The target is a PTS EIIA type-2 domain-containing protein from a Planctomycetota bacterium.

Target sequence: MARRVICWPSQDPLLNTVALVEHLTAADVLLAPKVAHKWELIDRMVECMVASGSLDAGMEEAAKAALVEREKSVSTGMEHGIAVPHAALDDLDCLKVAMGLIPAGLEFQSVDGKPAQIVILLLVPKKEKVLHLATLTEVARRLGSADFRARLLAVQDGEAAVACWA

Starting minibinder: DSNAPLYMGFGKILSEEFFKFVKEDFEEYKKSGDLKEFIKNVSQDMAVMKQFLKNFEEMIEKEAQ

Backbone model:
Amino acid sequence: MARRVICWPSQDPLLNTVALVEHLTAADVLLAPKVAHKWELIDRMVECMVASGSLDAGMEEAAKAALVEREKSVSTGMEHGIAVPHAALDDLDCLKVAMGLIPAGLEFQSVDGKPAQIVILLLVPKKEKVLHLATLTEVARRLGSADFRARLLAVQDGEAAVACWA
Amino acid sequence: DSNAPLYMGFGKILSEEFFKFVKEDFEEYKKSGDLKEFIKNVSQDMAVMKQFLKNFEEMIEKEAQ
């Protein structure tokens, strides 16, 4: 019934039920990736989604460009080691999600000066403005819990990471 | 720690997304010259933002329980 995420411009209670677990596969979880900076991480996360089949290969360059442009505008590094690199794309059929878990931390120019340890990458269909904001809200709601962040950072594989979001 | 520490980061992201929505509407207006369509699109952006702020208020109220 309400499993499909449908963006609409109304006061739809489904905005509070965006289920990231339905859009995240274990293959798109990067555990302790070896990257030098956030730009390399973004590239690696997009490449991972293309390799897994979550993102059409024809969209790879557009996705990378949109994510970099958005991140250059205003850093998406939040408090407590959270970053949410995200962008809107034309011709995208649904929300695409990848996750990077980096216990050692990666510089993200975060608001509190702390390195990012949990990185949620989001690609949203450009015309789905309600879905766009609802998804960012749900990420912030879940990752606002210190216990939830600690569970994510303790996972040993992508399946366990995805299971945390259930 | 508490859930309150995400407020600055979330507020920063929210503000940027709204300005980006309106900027996109303006870029379309520059191409078309259609002021009526521009006003309609900005009104839709504002409606989206209003719903988002309501959802954010509800989230804060839940965490305060």

All structures and binding effects described here were computed, not measured.

The first candidate was G9S in the binder's first helix, where glycine had offered only a backbone hydrogen bond to target E79. It gave a predicted gain and became the parent sequence. Serine hydrogen-bonded to E79 and touched target M78, so a small polar side chain probably suited this loop. Binder N3 also picked up hydrogen bonds to target H80 and G144.

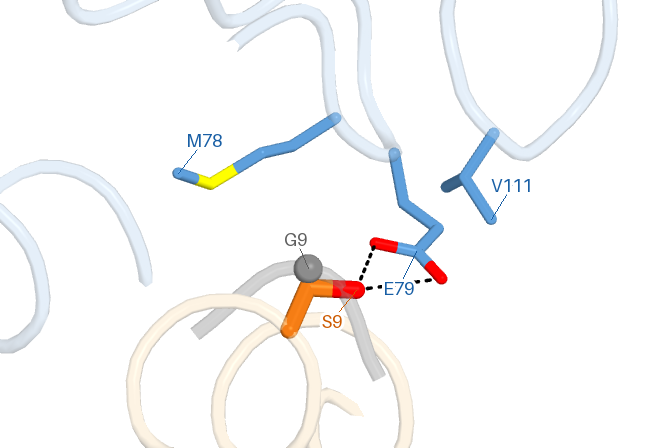
G9S beside target M78, E79 and V111, with the old side chain gray, the new one orange and target residues blue. The close-ups each come from a single predicted structure, whose polar contacts are dashed; some don't hold up in repeat predictions, and the text doesn't count them.

L14M replaced a leucine resting on target L133 and L136. The result was a predicted loss, and leucine stayed. Methionine reached the same residues, but its flexible chain may have fitted less snugly than a branched one, and binder N3 lost its new hydrogen bonds.

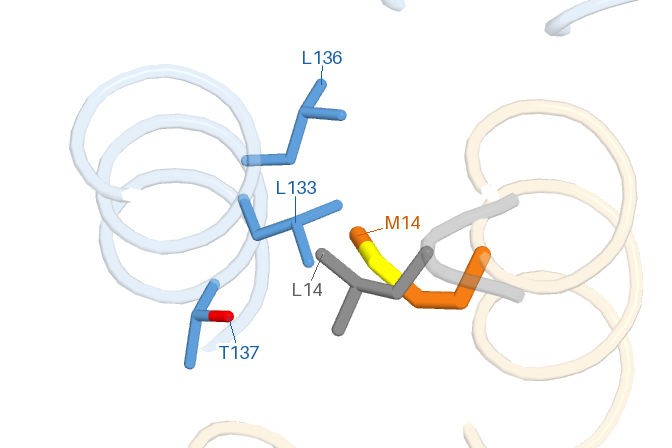
L14M with target L133, L136 and T137.

M59W/K62V changed the second helix, where M59 lay against target A140 and R141 and K62 had no steady partner. A predicted loss followed, so both swaps were dropped. Tryptophan kept methionine's partners and valine found none, leaving the cause unclear.

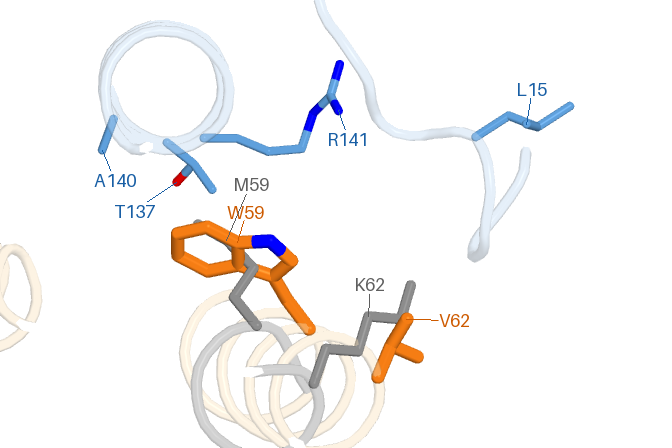
M59W/K62V near target T137, A140 and R141.

A47K altered a residue with no lasting target contact. Predicted binding was essentially unchanged, and the parent sequence stood. The lysine did not engage the target either.

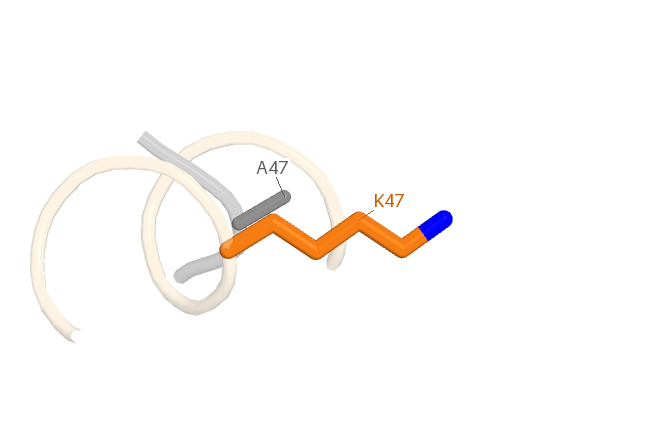
A47K, with no target residue close enough to draw.

M59K returned to the methionine beside target A140 and R141. It was set aside as a predicted loss. Lysine gave up A140 and remained against R141, where like charges may have repelled.

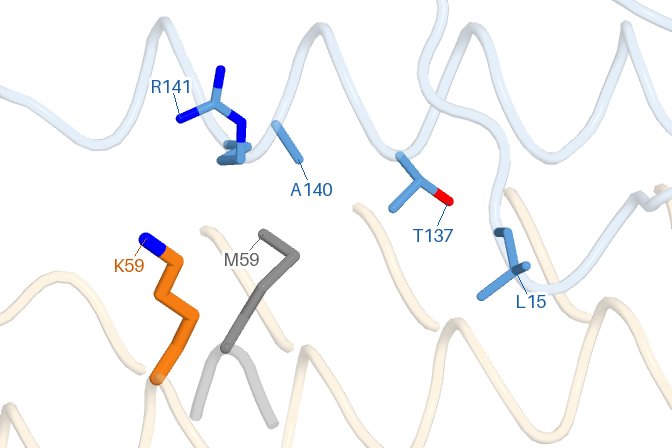
M59K near target A140 and R141.

I13V/D25F/F52L changed an isoleucine touching target M78 and L136, an aspartate salt-bridged to K129, and a phenylalanine against V130, L133 and A134. The prediction hardly moved, and none was kept. Valine lost L136, leucine traded V130 for target L15, and F25 leaned on K129. Binder E24 took up a salt bridge to that lysine, perhaps compensating for those lost from D25 and D45.

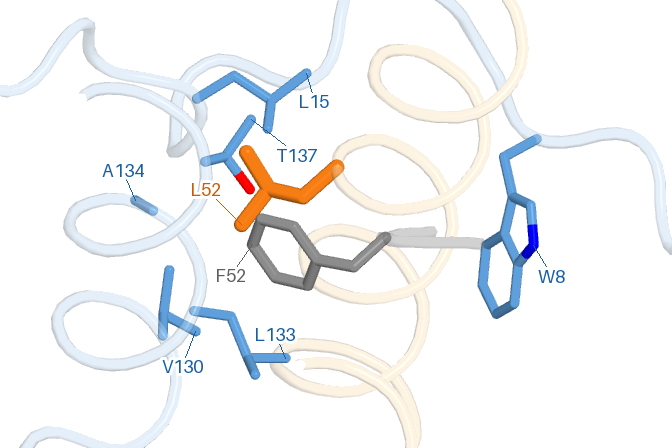
F52L among target L15, V130, L133 and A134.

In I13L/E17D/E58M, I13 had touched target M78 and L136, E17 had a salt bridge to R70 and hydrogen bonds to H86 and H132, and E58 had no steady contact. Together they produced a predicted gain and formed the new parent sequence. Leucine shifted toward T76 and H86, aspartate preserved the polar network, and methionine stayed clear of the target. Binder F10 added target I82 and L136, suggesting better seating of the first helix, though no single swap could be credited.

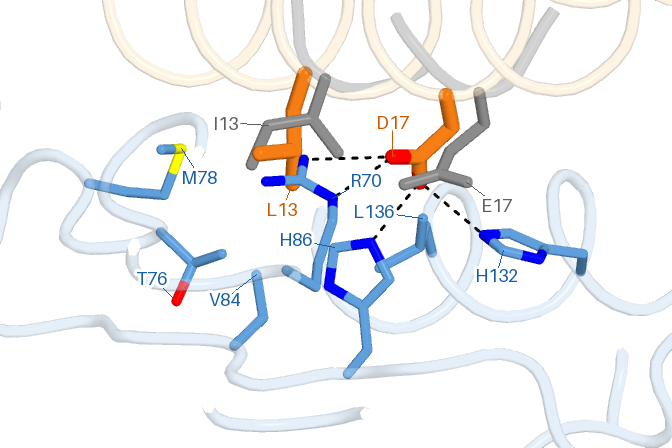
I13L/E17D with target R70, T76, H86 and H132.

E16R/A47K combined a charge reversal next to target V74 with the earlier swap away from the interface. This was a predicted gain, and both were carried forward. Arginine still touched V74, K47 touched nothing, and binder F52 reached target T137. Since A47K had been neutral in an earlier background, E16R was the likelier cause, but the contacts did not show why.

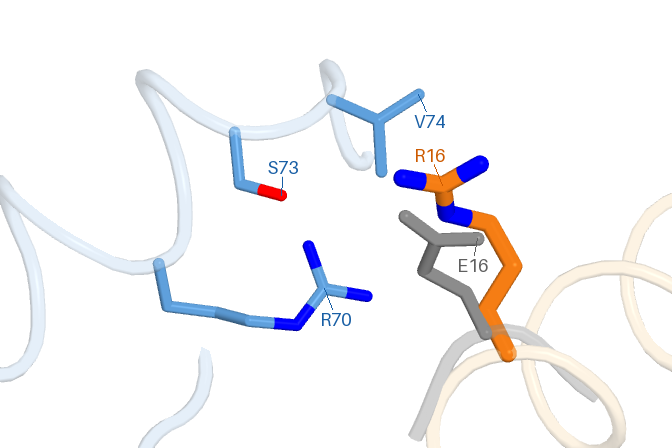
E16R near target R70, S73 and V74.

D17Y replaced the aspartate bonded to target R70, H86 and H132. It came out as a predicted loss and was not adopted. Tyrosine hydrogen-bonded to R70 and H86 and lay against H132 and L136, but gave up the salt bridge. Binder F52 also slipped off target L133 and A134, so this background may have accommodated the ring poorly.

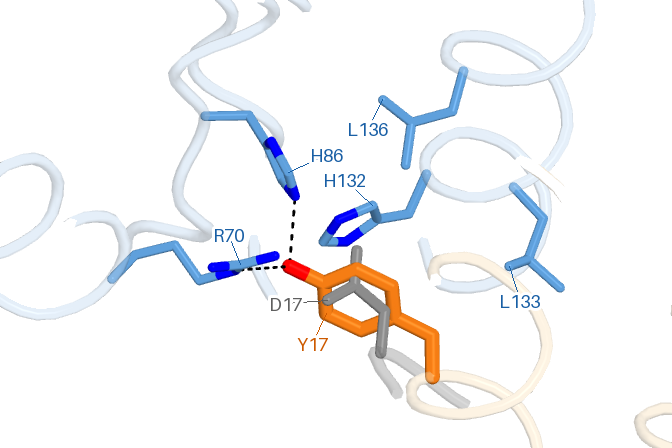
D17Y with target R70, H86, H132 and L136.

D1P/L14I changed the first residue, which only grazed target H80, and the leucine on L133 and L136. With no clear predicted change, the parent sequence was retained. Proline made no steady contact, while isoleucine held both partners, consistent with a branched hydrophobic side chain sufficing there.

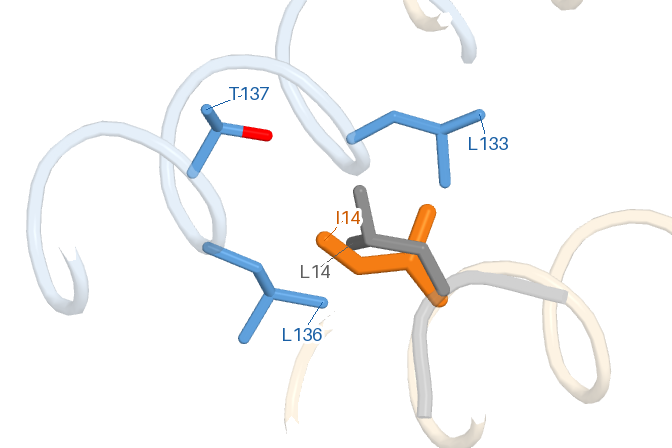
L14I against target L133 and L136.

F10L shrank a residue nestled among target M78, I82, V84, V139 and A140. The swap brought a predicted loss and was discarded. Leucine kept M78 and A140 and touched L136 and T137, but no longer reached I82, V84 or V139. Filling that hydrophobic pocket apparently took the larger ring.

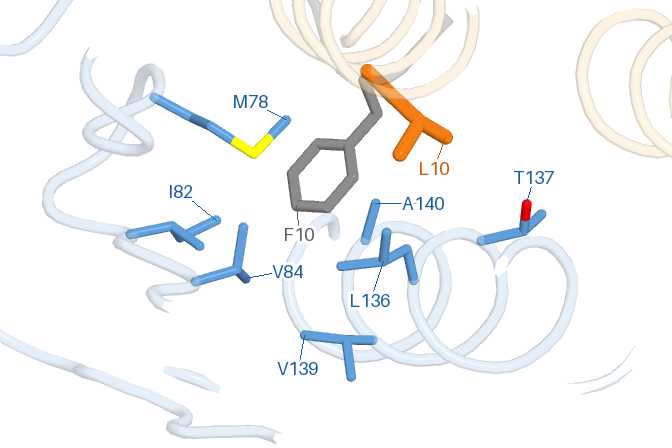
F10L among target M78, I82, V84, V139 and A140.

Y7V/F21I/F56R replaced aromatics on both helices: Y7 on target A140 and G144, F21 on K129, H132 and L133, and F56 on T137 and A140. The predicted loss was large, and the parent sequence stayed. V7 and R56 had no steady contacts, and I21 held only K129. Stripping so much hydrophobic coverage was the likely cause, though each swap's share was unknown.

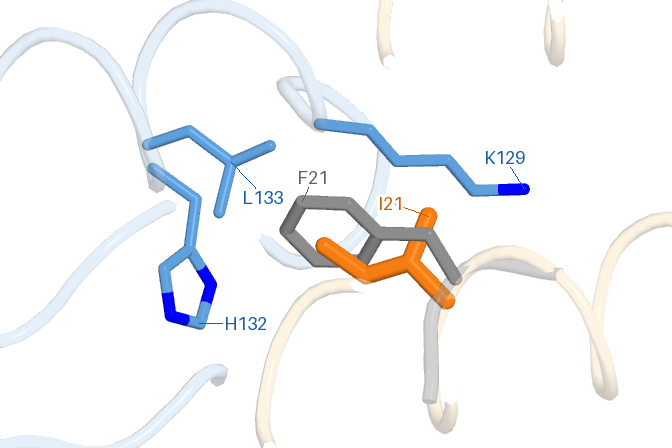
F21I beside target K129, H132 and L133.

D17Y/V48A/M58E again replaced the aspartate bonded to target R70, H86 and H132, trimmed a valine touching V130, and restored glutamate at the noncontacting position 58. A large predicted gain made this the parent sequence. Tyrosine made the same contacts as when tried alone, while alanine sat against L133. Binder Q44 reached target V130, and binder N3 exchanged target H80 for R149. Because D17Y alone had been a predicted loss, the accompanying swaps mattered. Perhaps the smaller residue 48 let the helices settle around the ring, but neither companion was tested separately.

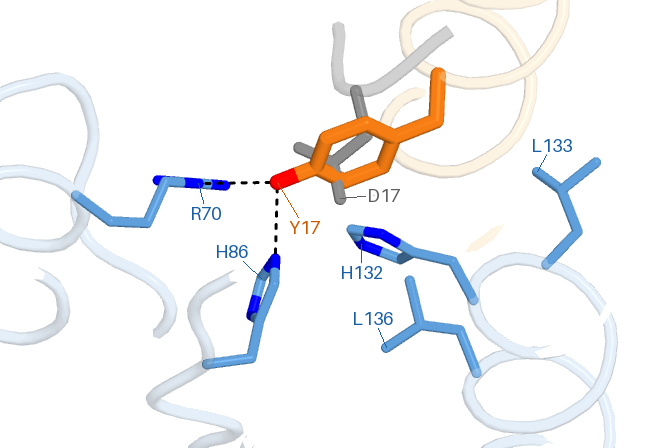
D17Y with target R70, H86, H132 and L136.

E24P removed a glutamate salt-bridged to target K129. It was rejected after a large predicted loss. The variant could not be placed reliably on the target. Besides deleting the charge, proline probably disrupted the first helix, since it lacks the backbone NH needed for helical hydrogen bonding.

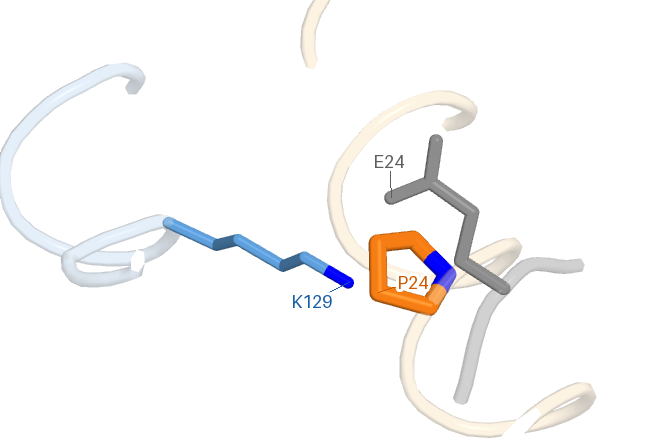
E24P near target K129, with the variant overlaid on the earlier design's pose.

L13I changed the leucine against target H86 and L136. The prediction was about level, so leucine remained. Isoleucine touched M78 instead, suggesting that this site accepted either shape.

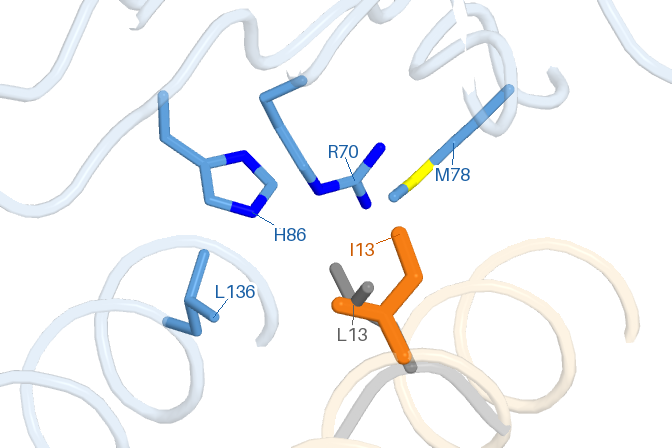
L13I among target M78, H86 and L136.

L6A/Y17F/A48L changed the leucine on target M78, E79 and I82, the tyrosine hydrogen-bonded to R70 and H86, and the alanine against L133. The combination suffered a large predicted loss and went no further. No trustworthy binding arrangement emerged. Lost hydrophobic contact at position 6, the missing hydroxyl at 17 and crowding at 48 were all plausible causes.

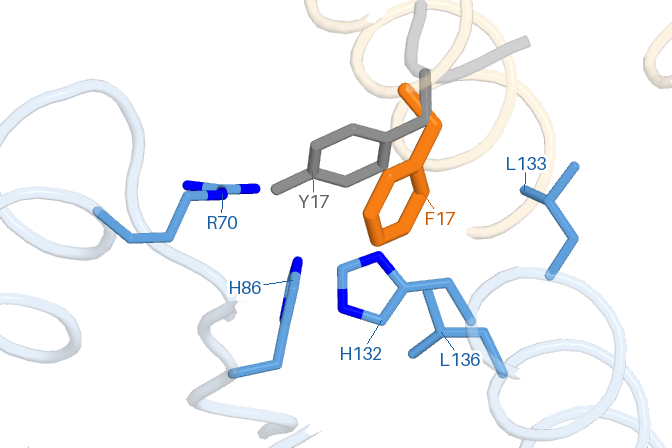
Y17F near target R70, H86 and H132.

D45Y replaced an aspartate that by then touched only target L133. It earned a predicted gain and joined the parent sequence. Tyrosine spread across K129, V130 and L133, probably covering this largely nonpolar patch better than a short, charged side chain could.

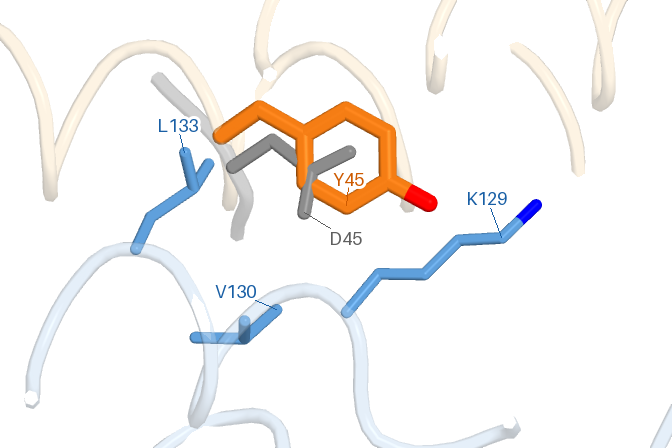
D45Y against target K129, V130 and L133.

L14H/F21W/F52M changed L14 on target L133 and L136, F21 on K129, H132 and L133, and F52 on T137 and A140. The outcome was a predicted loss, and all were dropped. Histidine hydrogen-bonded to T137 and the L133 backbone, tryptophan kept the same partners, and methionine lost A140. The new bonds may not have repaid burying a polar ring, though the other swaps could also have been responsible.

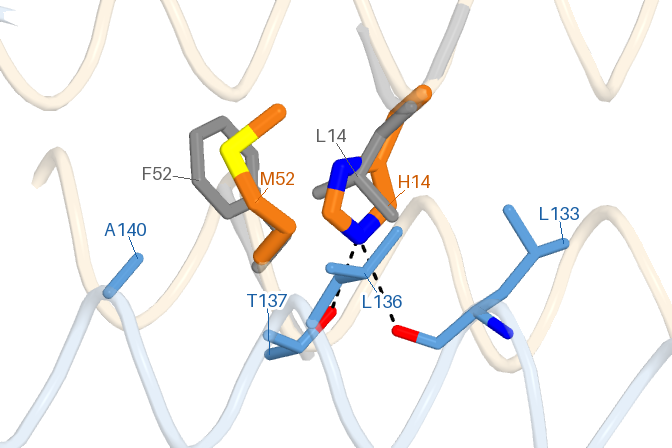
L14H/F52M with target L133, L136, T137 and A140.

E37D/Q44M altered a glutamate with no steady target contact and a glutamine touching target V130. Predicted binding held steady, and neither was kept. Aspartate found no partner, and methionine simply took over the V130 contact.

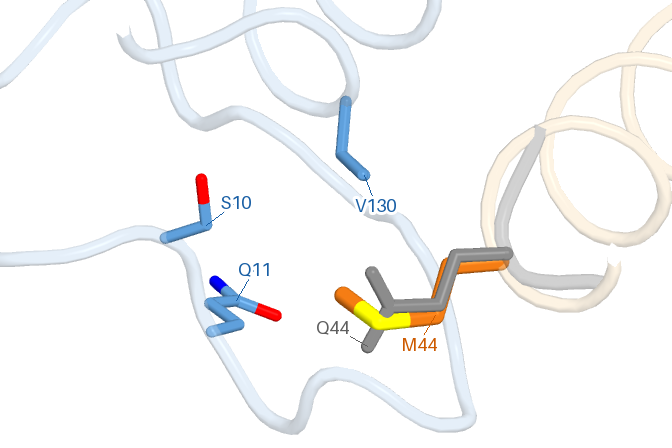
Q44M near target S10, Q11 and V130.

The best design overall was the D45Y candidate, carrying G9S/I13L/E16R/E17Y/D45Y/A47K/V48A relative to the start. It showed a large predicted gain over the starting minibinder, with a confidently modelled interface.

Final sequence: DSNAPLYMSFGKLLSRYFFKFVKEDFEEYKKSGDLKEFIKNVSQYMKAMKQFLKNFEEMIEKEAQ

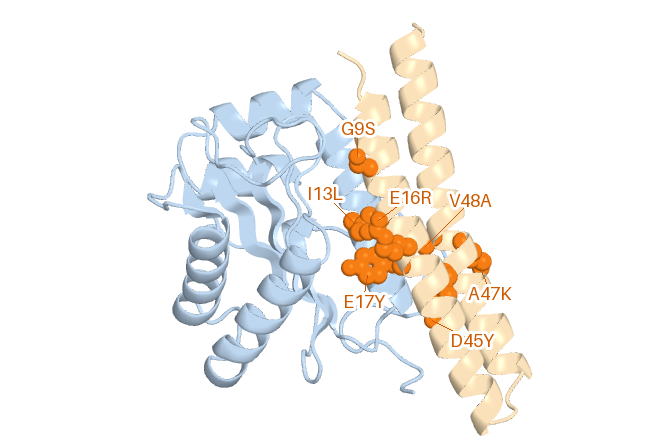
The final complex, with the target pale blue, the binder pale orange and side chains that differ from the start as orange spheres.

The predictions favored a hydrophobic core along the binder's first helix. F10 filled the pocket around target M78, I82, V84 and V139, with L6 alongside and leucine or isoleucine at 13 and 14. Aromatics at binder positions 21 and 45 covered the target's K129 to L133 patch, and F52 lay on target T137 and A140.

Around that core, they favored a small hydrogen-bonding residue at binder position 9 for target E79, and the final design placed acidic residues at 24 and 25 against target K129. Position 17 suited a side chain able to hydrogen-bond to target R70 and H86, with tyrosine paying off only alongside V48A/M58E. They disfavored shrinking F10, removing several interface aromatics together, methionine at 14, lysine at 59 near target R141, and proline at 24 within the helix.